User: Which surface of the target, a DUF99 family protein from an unclassified Candidatus Bathyarchaeota, does this 71-residue minibinder cover?

Target: MGITRLRRVKREIRVLGLASRPRDDGYTVVGVVYRGSLWLDGVLALRLGGGEEPTRGIAEAVRASPHHPQIRVILLQDEQLEGLRPDPYGLRREAERPVIALSRQPSWPEPPEGIYAIGFELELGGSRLHVLSVGLRSLEASAVLRASTRRGETTPEALRVAGLIAEAWSKQKT

Starting binder: MSRAEERFRELARKARRGELTDDEIEELRRLAIEVLSEEERSKPLALVVPRPEGYRVLILENGVFRVFDVR

Modelled complex:
């Protein structure tokens, strides 16, 4: 999967932040579409059953979303996924959008042949984070992350809000 | 398409734009039970309404319409 060019990263760039929380033997998964760090455009939700392969299920939900044409980048963060481990390379391919994954303790495997990926470090709000960019050059991935994160914060807004929704939803009685 | 289906789609579009009133949220809840099939109701549908200090989130799943606020 080749490289995507972002000619100019605007402050209102549309990003999708994914979060998940355990529920029963599976996960509640929430995606939030945000314009940079400014405002929310939409929410997607799905449940993954125990043992269900997360990457394909998430990619299908993203592709089926009415927001898919506008989403420029998908954001992942270990802390907001709470043990769910979608494959960033598979997600790049299956959702047809670049992926930026954040981790404090990265363990990403080498990209499959034909997939552009680059790892680097970035500081957000005084916190050092490891970044895996799949399908974007490091300069563009950095610009997306900074546009998506409010001044002084350590988490892109789409991820923060997706986490809040996933947490609240996971605690609802059935 | 029935009138109930038309109204449901209209309210869903308004929700995505953040334009639903509290009365319209209750109307959407009632229409979802009437309009959606069992299969459609079993899959989560999430809508969001902007508020001055965050968002009101509406999730329909298994015939249950949950409304909660997040900041």
């Amino acid at each position: 999967m080749g490289i995507t060019r972002l000619r100019r990263v605007k402050r209102e760039i549309r990003v999708l932040g994914l979060a998940s929380r355990p529920r029963d033997d599976g996960y509640t998964v929430v995606g939030v579409v945000y314009r940079g760090s400014l405002w929310l455009d939409g929410v997607l939700a799905l449940r993954l059953g125990g043992g269900e392969e997360p990457t394909r299920g998430i990619a299908e939900a993203v592709r089926a979303s009415p927001h898919h044409p506008q989403i420029r980048v998908i954001l992942l963060q270990d802390e907001q996924l709470e043990g769910l481990r979608p494959d960033p390379y598979g997600l790049r391919r299956e959702a047809e959008r670049p992926v930026i994954a954040l981790s404090r303790q990265p363990s990403w495997p080498e990209p499959p042949e034909g997939i552009y990926a680059i790892g680097f470090e970035l500081e957000l709000g005084g916190s050092r984070l490891h970044v895996l960019s799949v399908g974007l050059r490091s300069l563009e991935a950095s610009a997306v992350l900074r546009a998506s994160t409010r001044r002084g914060e350590t988490t892109p807004e789409a991820l923060r809000v997706a986490g809040l929704i996933a947490e609240a939803w996971s605690k609802q009685k059935t | 398409m029935s009138r109930a289906e038309e109204r449901f789609r209209e309210l869903a579009r308004k929700a995505r734009r953040g334009e639903l009133t509290d009365d319209e949220i209750e109307e959407l809840r009632r229409l979802a039970i009437e309009v959606l099939s069992e299969e459609e109701r079993s899959k989560p549908l999430a809508l969001v309404v902007p508020r001055p200090e965050g968002y009101r989130v509406l999730i329909l799943e298994n015939g249950v319409f949950r409304v909660f606020d997040v900041r």

Expert: It covers a largely hydrophobic patch formed by the target's strand residues Leu40, Val43, Ala45 and Leu46 and helix residues Leu164, Ile165, Ala168 and Trp169, with Tyr34 and Arg47 offering polar contacts. The binder meets it mainly with three strands. All structures and binding effects discussed here are computed, and none is measured.

User: What does a trial of Ile59Lys/Arg71Trp do to the starting binder?

Expert: It is predicted to bind far worse, with no reliable pose. Binder Ile59, on the second strand, rested against target Trp169, while terminal Arg71 hydrogen-bonded through its backbone to target Arg160. A charged lysine may suit that hydrophobic contact poorly, though either swap could be responsible. The starting design remains the current lead.

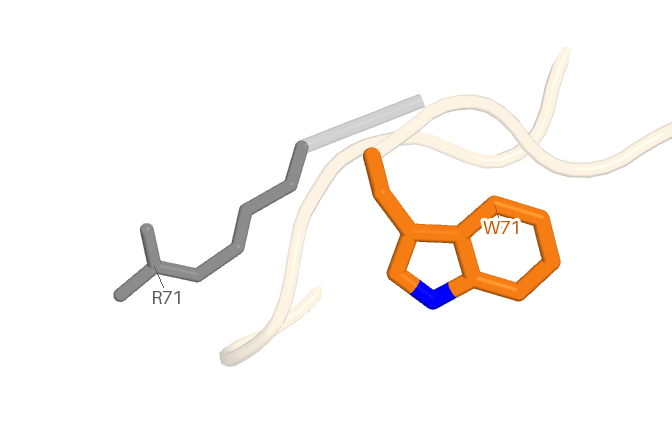
Arg71Trp is shown with the old side chain gray and the new one orange; target residues, blue in these close-ups, are too distant to appear. Here and below, any dashes link polar atoms that lie close in one sampled model; the text goes by what most predictions agree on, which may be fewer bonds.

User: What about Arg16Tyr/Arg66Gln?

Expert: This pair is computed to be favorable and becomes the current lead. In the binder's first helix, Arg16 had no stable partner, whereas tyrosine lays its ring against the target's Pro66 and His67. On the third strand, binder Gln66 keeps arginine's contacts with target Gln172 and Lys173 and adds a hydrogen bond to Trp169. Either gain might outweigh the lost bond to target Arg160.

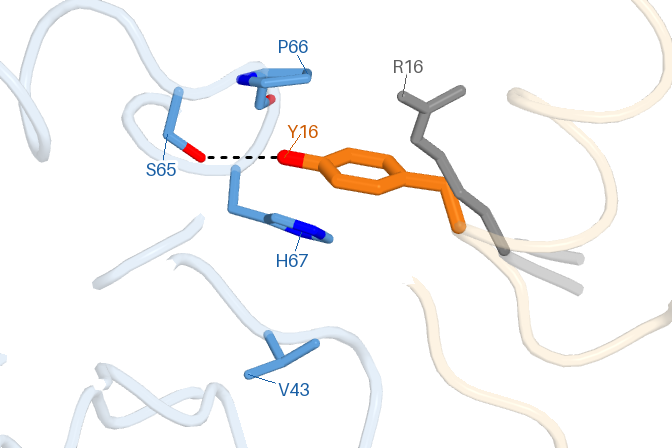
Arg16Tyr is shown with target Val43, Ser65, Pro66 and His67.

User: Suppose those positions change again, with Tyr16Ala/Gln66Thr.

Expert: Predicted binding is about the same, so the current lead stays. Alanine gives up the contacts with target Pro66 and His67, and threonine touches target Gln172 without hydrogen-bonding to Trp169 or Lys173. Those interactions therefore look dispensable here.

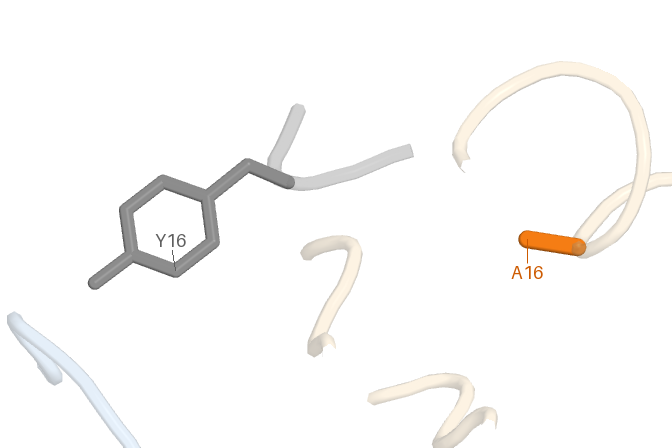
Tyr16Ala is shown with the old binder laid onto the new pose and no target residue in range.

User: How does Ala46Arg/Leu47Val/Phe68Leu fare?

Expert: It is computed to be strongly unfavorable, yields no dependable pose and is dropped. On the binder's first strand, Ala46 sat against target Val43, and Leu47 had no regular partner. Phe68, on the third, spanned target Ile165, Ala168, Trp169 and Gln172. Arginine may crowd the site and leucine may underfill it, but the effects cannot be separated.

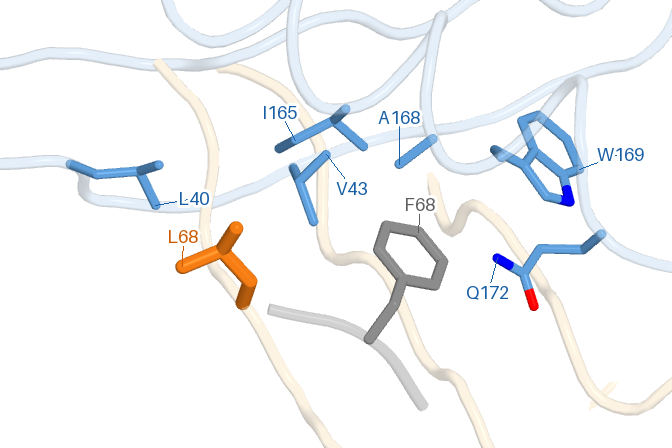
Phe68Leu is laid onto the earlier pose, with target Leu40, Val43, Ile165, Ala168, Trp169 and Gln172.

User: And Arg29Lys/Leu47Phe/Pro50Gln?

Expert: The variant is predicted to bind better, and all three swaps join the current lead. Binder Phe47 only grazes target Val43, while positions 29, in the second helix, and 50, on the first strand, have no lasting target contact before or after. The contacts explain little; replacing proline could steady the strand by restoring a backbone hydrogen-bond donor.

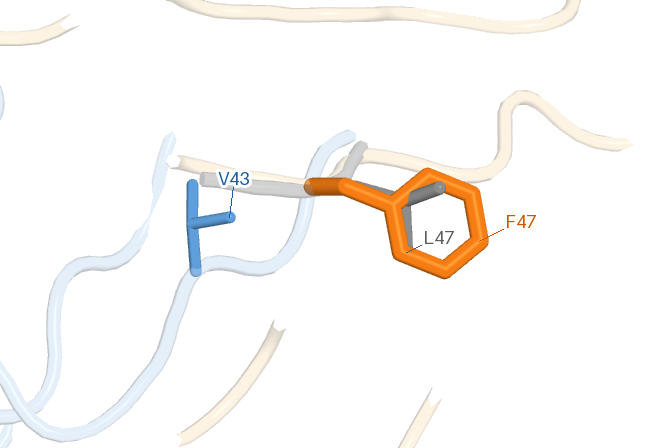
Leu47Phe is shown beside target Val43.

User: What follows from Tyr55Glu/Glu61Gln, both on the second strand?

Expert: The computed effect is roughly neutral, and neither swap is kept. Binder Tyr55 hydrogen-bonded to target Tyr34 and leaned on Leu40 and Val161, while binder Glu61 formed a salt bridge with target Arg47. Now Glu55 touches the target's Trp169 and Gln61 bonds to its Tyr34. The binder sits differently, so this does not show that the old pose tolerates these swaps.

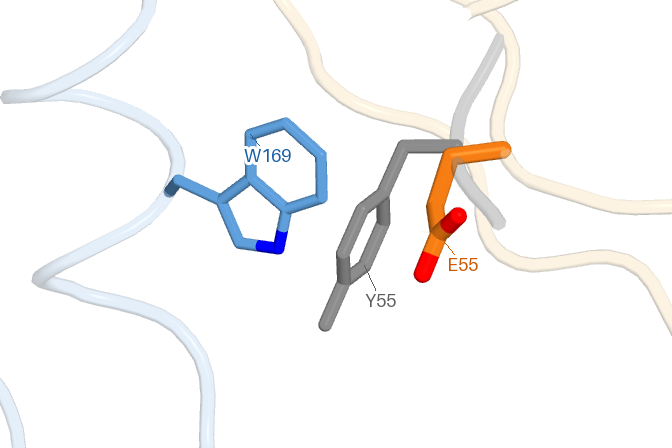
Tyr55Glu is shown with target Trp169, the old binder laid onto the new pose.

User: What happens with Tyr16Ala/Ile59Val?

Expert: Little changes in predicted binding, and the current lead stands. Binder Tyr16 lay against target Asp41 and His67, whereas alanine merely brushes Leu40 and Asp41. Binder Val59 still meets target Trp169, suggesting that a smaller branched hydrophobic side chain suffices there.

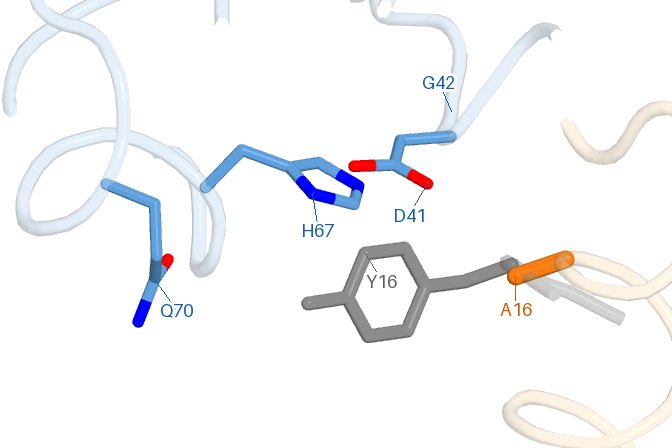
Tyr16Ala is shown with target Asp41, Gly42, His67 and Gln70.

User: How about Ala46Leu/Gln66His?

Expert: This trial is predicted to bind worse and is set aside. Leucine reaches beyond target Val43 to Ala45 and Ile165, but binder Val70 loses its own contact with Ile165. Histidine keeps the target's Gln172 and Lys173 as partners without bonding to its Trp169. Although new contacts appear elsewhere, leucine's bulk may disturb how the sheet sits.

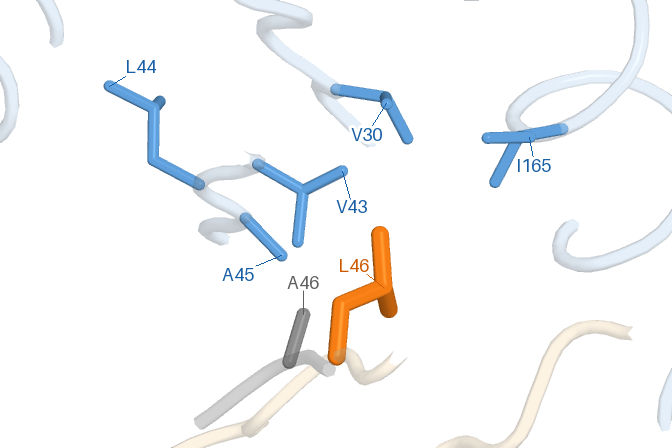
Ala46Leu is shown with target Val30, Val43, Leu44, Ala45 and Ile165.

User: What is the prediction for Tyr16Lys/Phe68Trp?

Expert: The pair is computed to be very unfavorable, so the current lead holds. Lysine loses tyrosine's contacts with target Asp41 and His67. Tryptophan retains target Ala168, Trp169 and Gln172, but both it and binder Val70 lose Ile165. Since alanine was tolerated at binder position 16, the oversized ring is the likelier cause, though it is not tested alone.

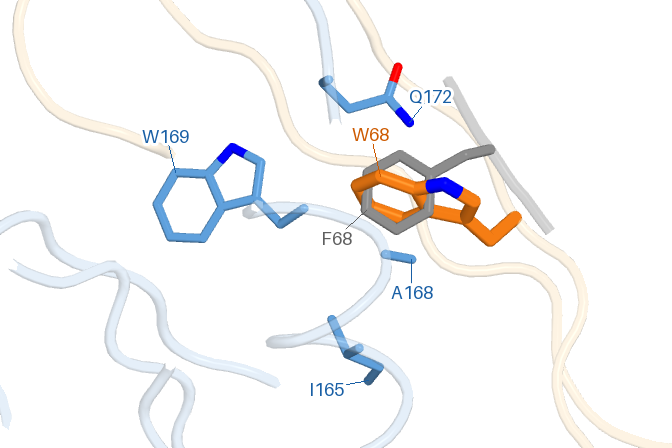
Phe68Trp is shown with target Ile165, Ala168, Trp169 and Gln172.

User: And if the swaps are Arg17Phe/Phe47Ser?

Expert: That design is predicted to bind worse and is not kept. Binder Arg17, in the first helix, skimmed target Asp41, and phenylalanine finds no consistent partner. Serine grazes target Val43 much as Phe47 did, yet binder Ala46 loses Val43 and binder Phe68 loses target Ile165. Perhaps a large hydrophobic residue at 47 helps position the binder's sheet.

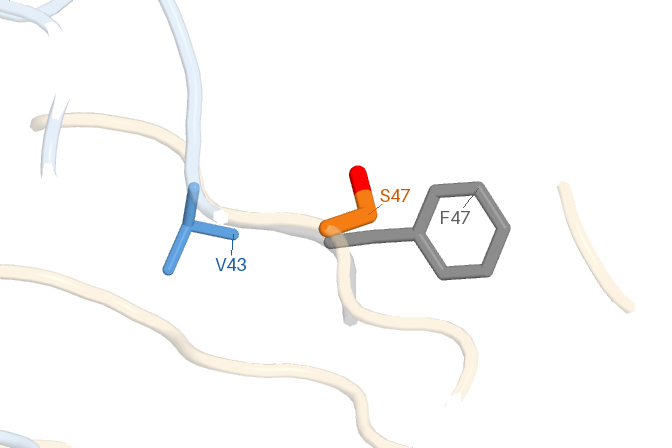
Phe47Ser is shown beside target Val43.

User: What comes of Pro44Asp/Phe65Trp?

Expert: Together they are computed to be favorable, giving a new current lead. In the loop before the binder's first strand, aspartate keeps proline's contacts with target Ala45, Leu46 and Trp169, and adds a salt bridge to Arg47 and a hydrogen bond to its backbone. Binder Glu61 also pairs with target Arg23, while binder Gln66 loses its bond to Trp169. Position 65, on the third strand, has no stable target contact either way. Charge pairing is a plausible explanation, but neither swap is isolated.

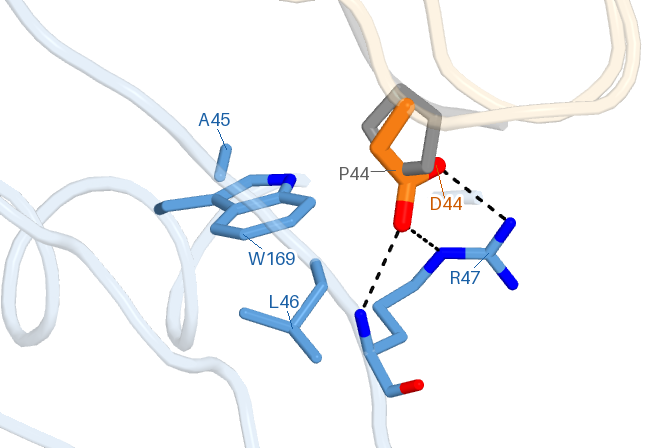
Pro44Asp is shown with target Ala45, Leu46, Arg47 and Trp169.

User: How does this current lead respond to Ala46Leu/Gln66Trp?

Expert: It is predicted to bind worse, so both swaps are discarded. Leucine trades target Leu44 for Ala45 and Ile165, while binder Ile59 loses Ala45 and binder Val70 again loses Ile165. Tryptophan lies against target Gln172 and Lys173 without glutamine's hydrogen bond to the latter's backbone. The recurring pattern suggests that leucine takes space from its neighbors.

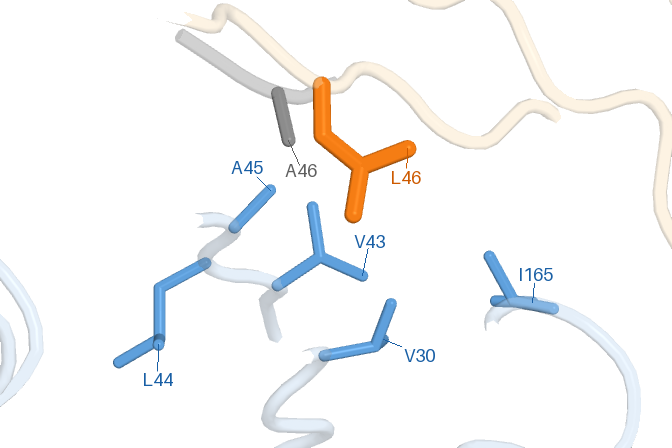
Ala46Leu is shown among target Val30, Val43, Leu44, Ala45 and Ile165.

User: What does Phe8Tyr/Val48Gly do?

Expert: It is predicted to bind better and takes over as the current lead. Binder position 8, in the first helix, has no regular target contact with either ring. On the first strand, Val48 pressed against target Leu40 and Val43, which glycine scarcely reaches. Removing bulk might let the binder settle, but the contacts do not explain the gain.

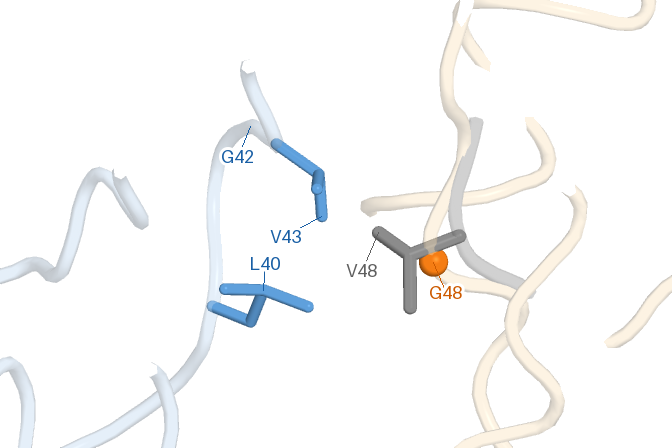
Val48Gly is shown with target Leu40, Gly42 and Val43.

User: What about Ala46Gly/Phe47His, on that same strand?

Expert: These swaps are computed to be highly unfavorable, with no trustworthy pose, and are left behind. Binder Ala46 rested on target Val43, and Phe47 lightly touched it. Losing the methyl group and adding a more polar ring could weaken packing, while another glycine near Gly48 could loosen the strand.

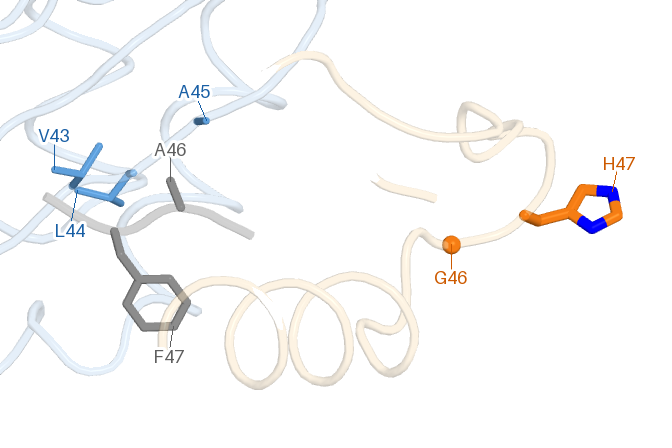
Ala46Gly and Phe47His are laid onto the earlier pose, with target Val43, Leu44 and Ala45.

User: How does Tyr55Phe/Ile59Glu turn out?

Expert: Predicted binding is much worse and no credible pose emerges, leaving the current lead in place. Binder Tyr55 touched target Leu40 and hydrogen-bonded to Tyr34, a bond phenylalanine's side chain cannot make. Binder Ile59 covered target Ala45 and Trp169. Both charges tried at 59 accompany large losses while valine is tolerated, suggesting a hydrophobic preference, although the lost hydroxyl may also matter.

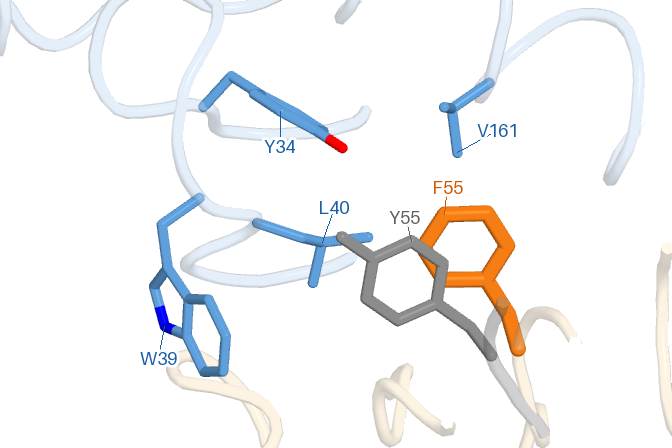
Tyr55Phe is shown with target Tyr34, Trp39, Leu40 and Val161.

User: And Tyr16Ala/Asp44Pro?

Expert: The variant is predicted to bind about equally well and is not adopted. Binder Tyr16 touched target Leu40, Asp41 and Gly42 and bonded to Val43's backbone; alanine makes only glancing contacts. Proline keeps target Ala45, Leu46 and Trp169 but gives up the bonds to Arg47. Binder Gln66 bonds to target Trp169 in place of binder Glu61, which may partly compensate. Aspartate's salt bridge thus appears optional.

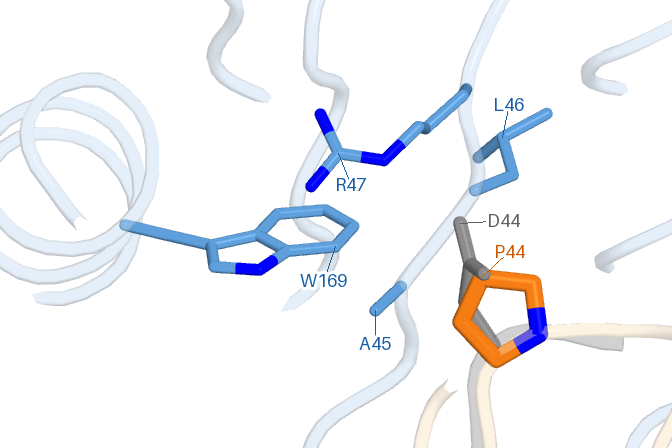
Asp44Pro is shown with target Ala45, Leu46, Arg47 and Trp169.

User: What is the effect of Ile33Pro/Glu38Pro/Leu58Ala?

Expert: The combination is computed to be favorable and becomes the current lead. These positions, in the binder's second helix, third helix and second strand, have no persistent target contact before or after. Elsewhere, binder Gln50 gains a hydrogen bond to target Leu40's backbone, and binder Tyr16 shifts from target Asp41 and Gly42 toward Pro66. Any benefit is presumably indirect, through the binder's shape.

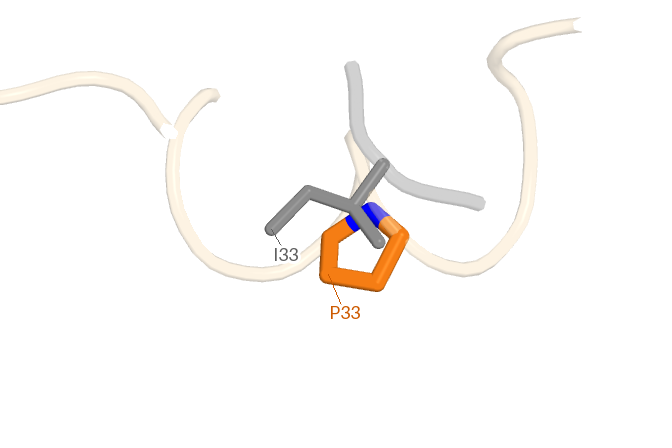
Ile33Pro is shown with the old binder laid onto the new pose and no target residue nearby.

User: What about Asp23Glu/Ser42Ala?

Expert: This design is predicted to bind far worse, lacks a convincing pose and is not kept. Neither binder Asp23, in the second helix, nor Ser42, in the third, had a steady partner on the target. Contacts cannot account for the drop; the swaps may disturb the binder's own fold.

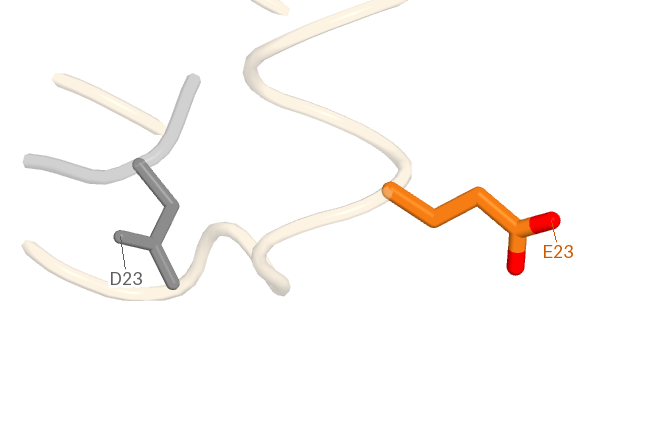
Asp23Glu is laid onto the earlier pose, with no target residue close enough to draw.

User: Which design comes out best, and what does this target want?

Expert: The design made by Ile33Pro/Glu38Pro/Leu58Ala, carrying the earlier retained swaps, has a confidently modelled interface and is predicted to bind far better than the start.

Its sequence: MSRAEERYRELARKAYRGELTDDEIEELKRLAPEVLSPEERSKDLAFGVQRPEGYRVAILENGVWQVFDVR

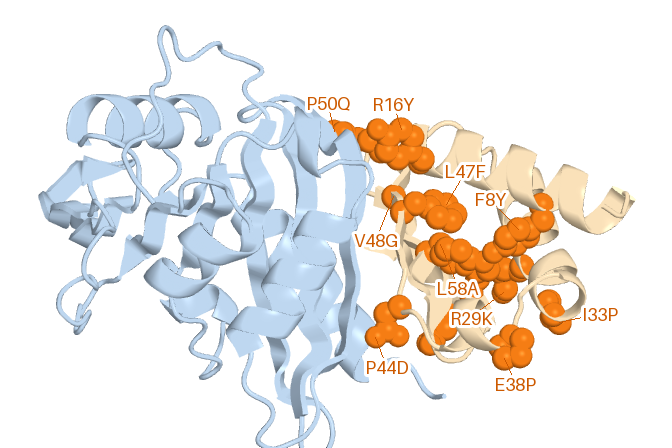
The final complex has the target pale blue, the binder pale orange and side chains that differ from the start as orange spheres.

The predictions favor a closely fitted hydrophobic sheet. Binder Phe68 spans the target's Ile165, Ala168 and Trp169, supported by Val57 and Val70 around Ile165. Binder position 59 suits isoleucine or valine against target Trp169, and position 46 suits alanine against target Val43. Glycine is accommodated at binder 48, with a large hydrophobic residue favored at 47.

Around that core, the modelled binder places Tyr55 against target Tyr34, Gln50 against target Leu40's backbone, and the acidic Asp44 and Glu61 by target Arg47. Binder positions 16, 44 and 66 tolerate some alternatives.

The predictions argue against charge at binder 59, extra bulk or glycine at 46, polar residues at 47 and resizing Phe68, though each inference comes from combined swaps. They also favor care with binder residues away from the target, where even conservative swaps can accompany a large predicted loss.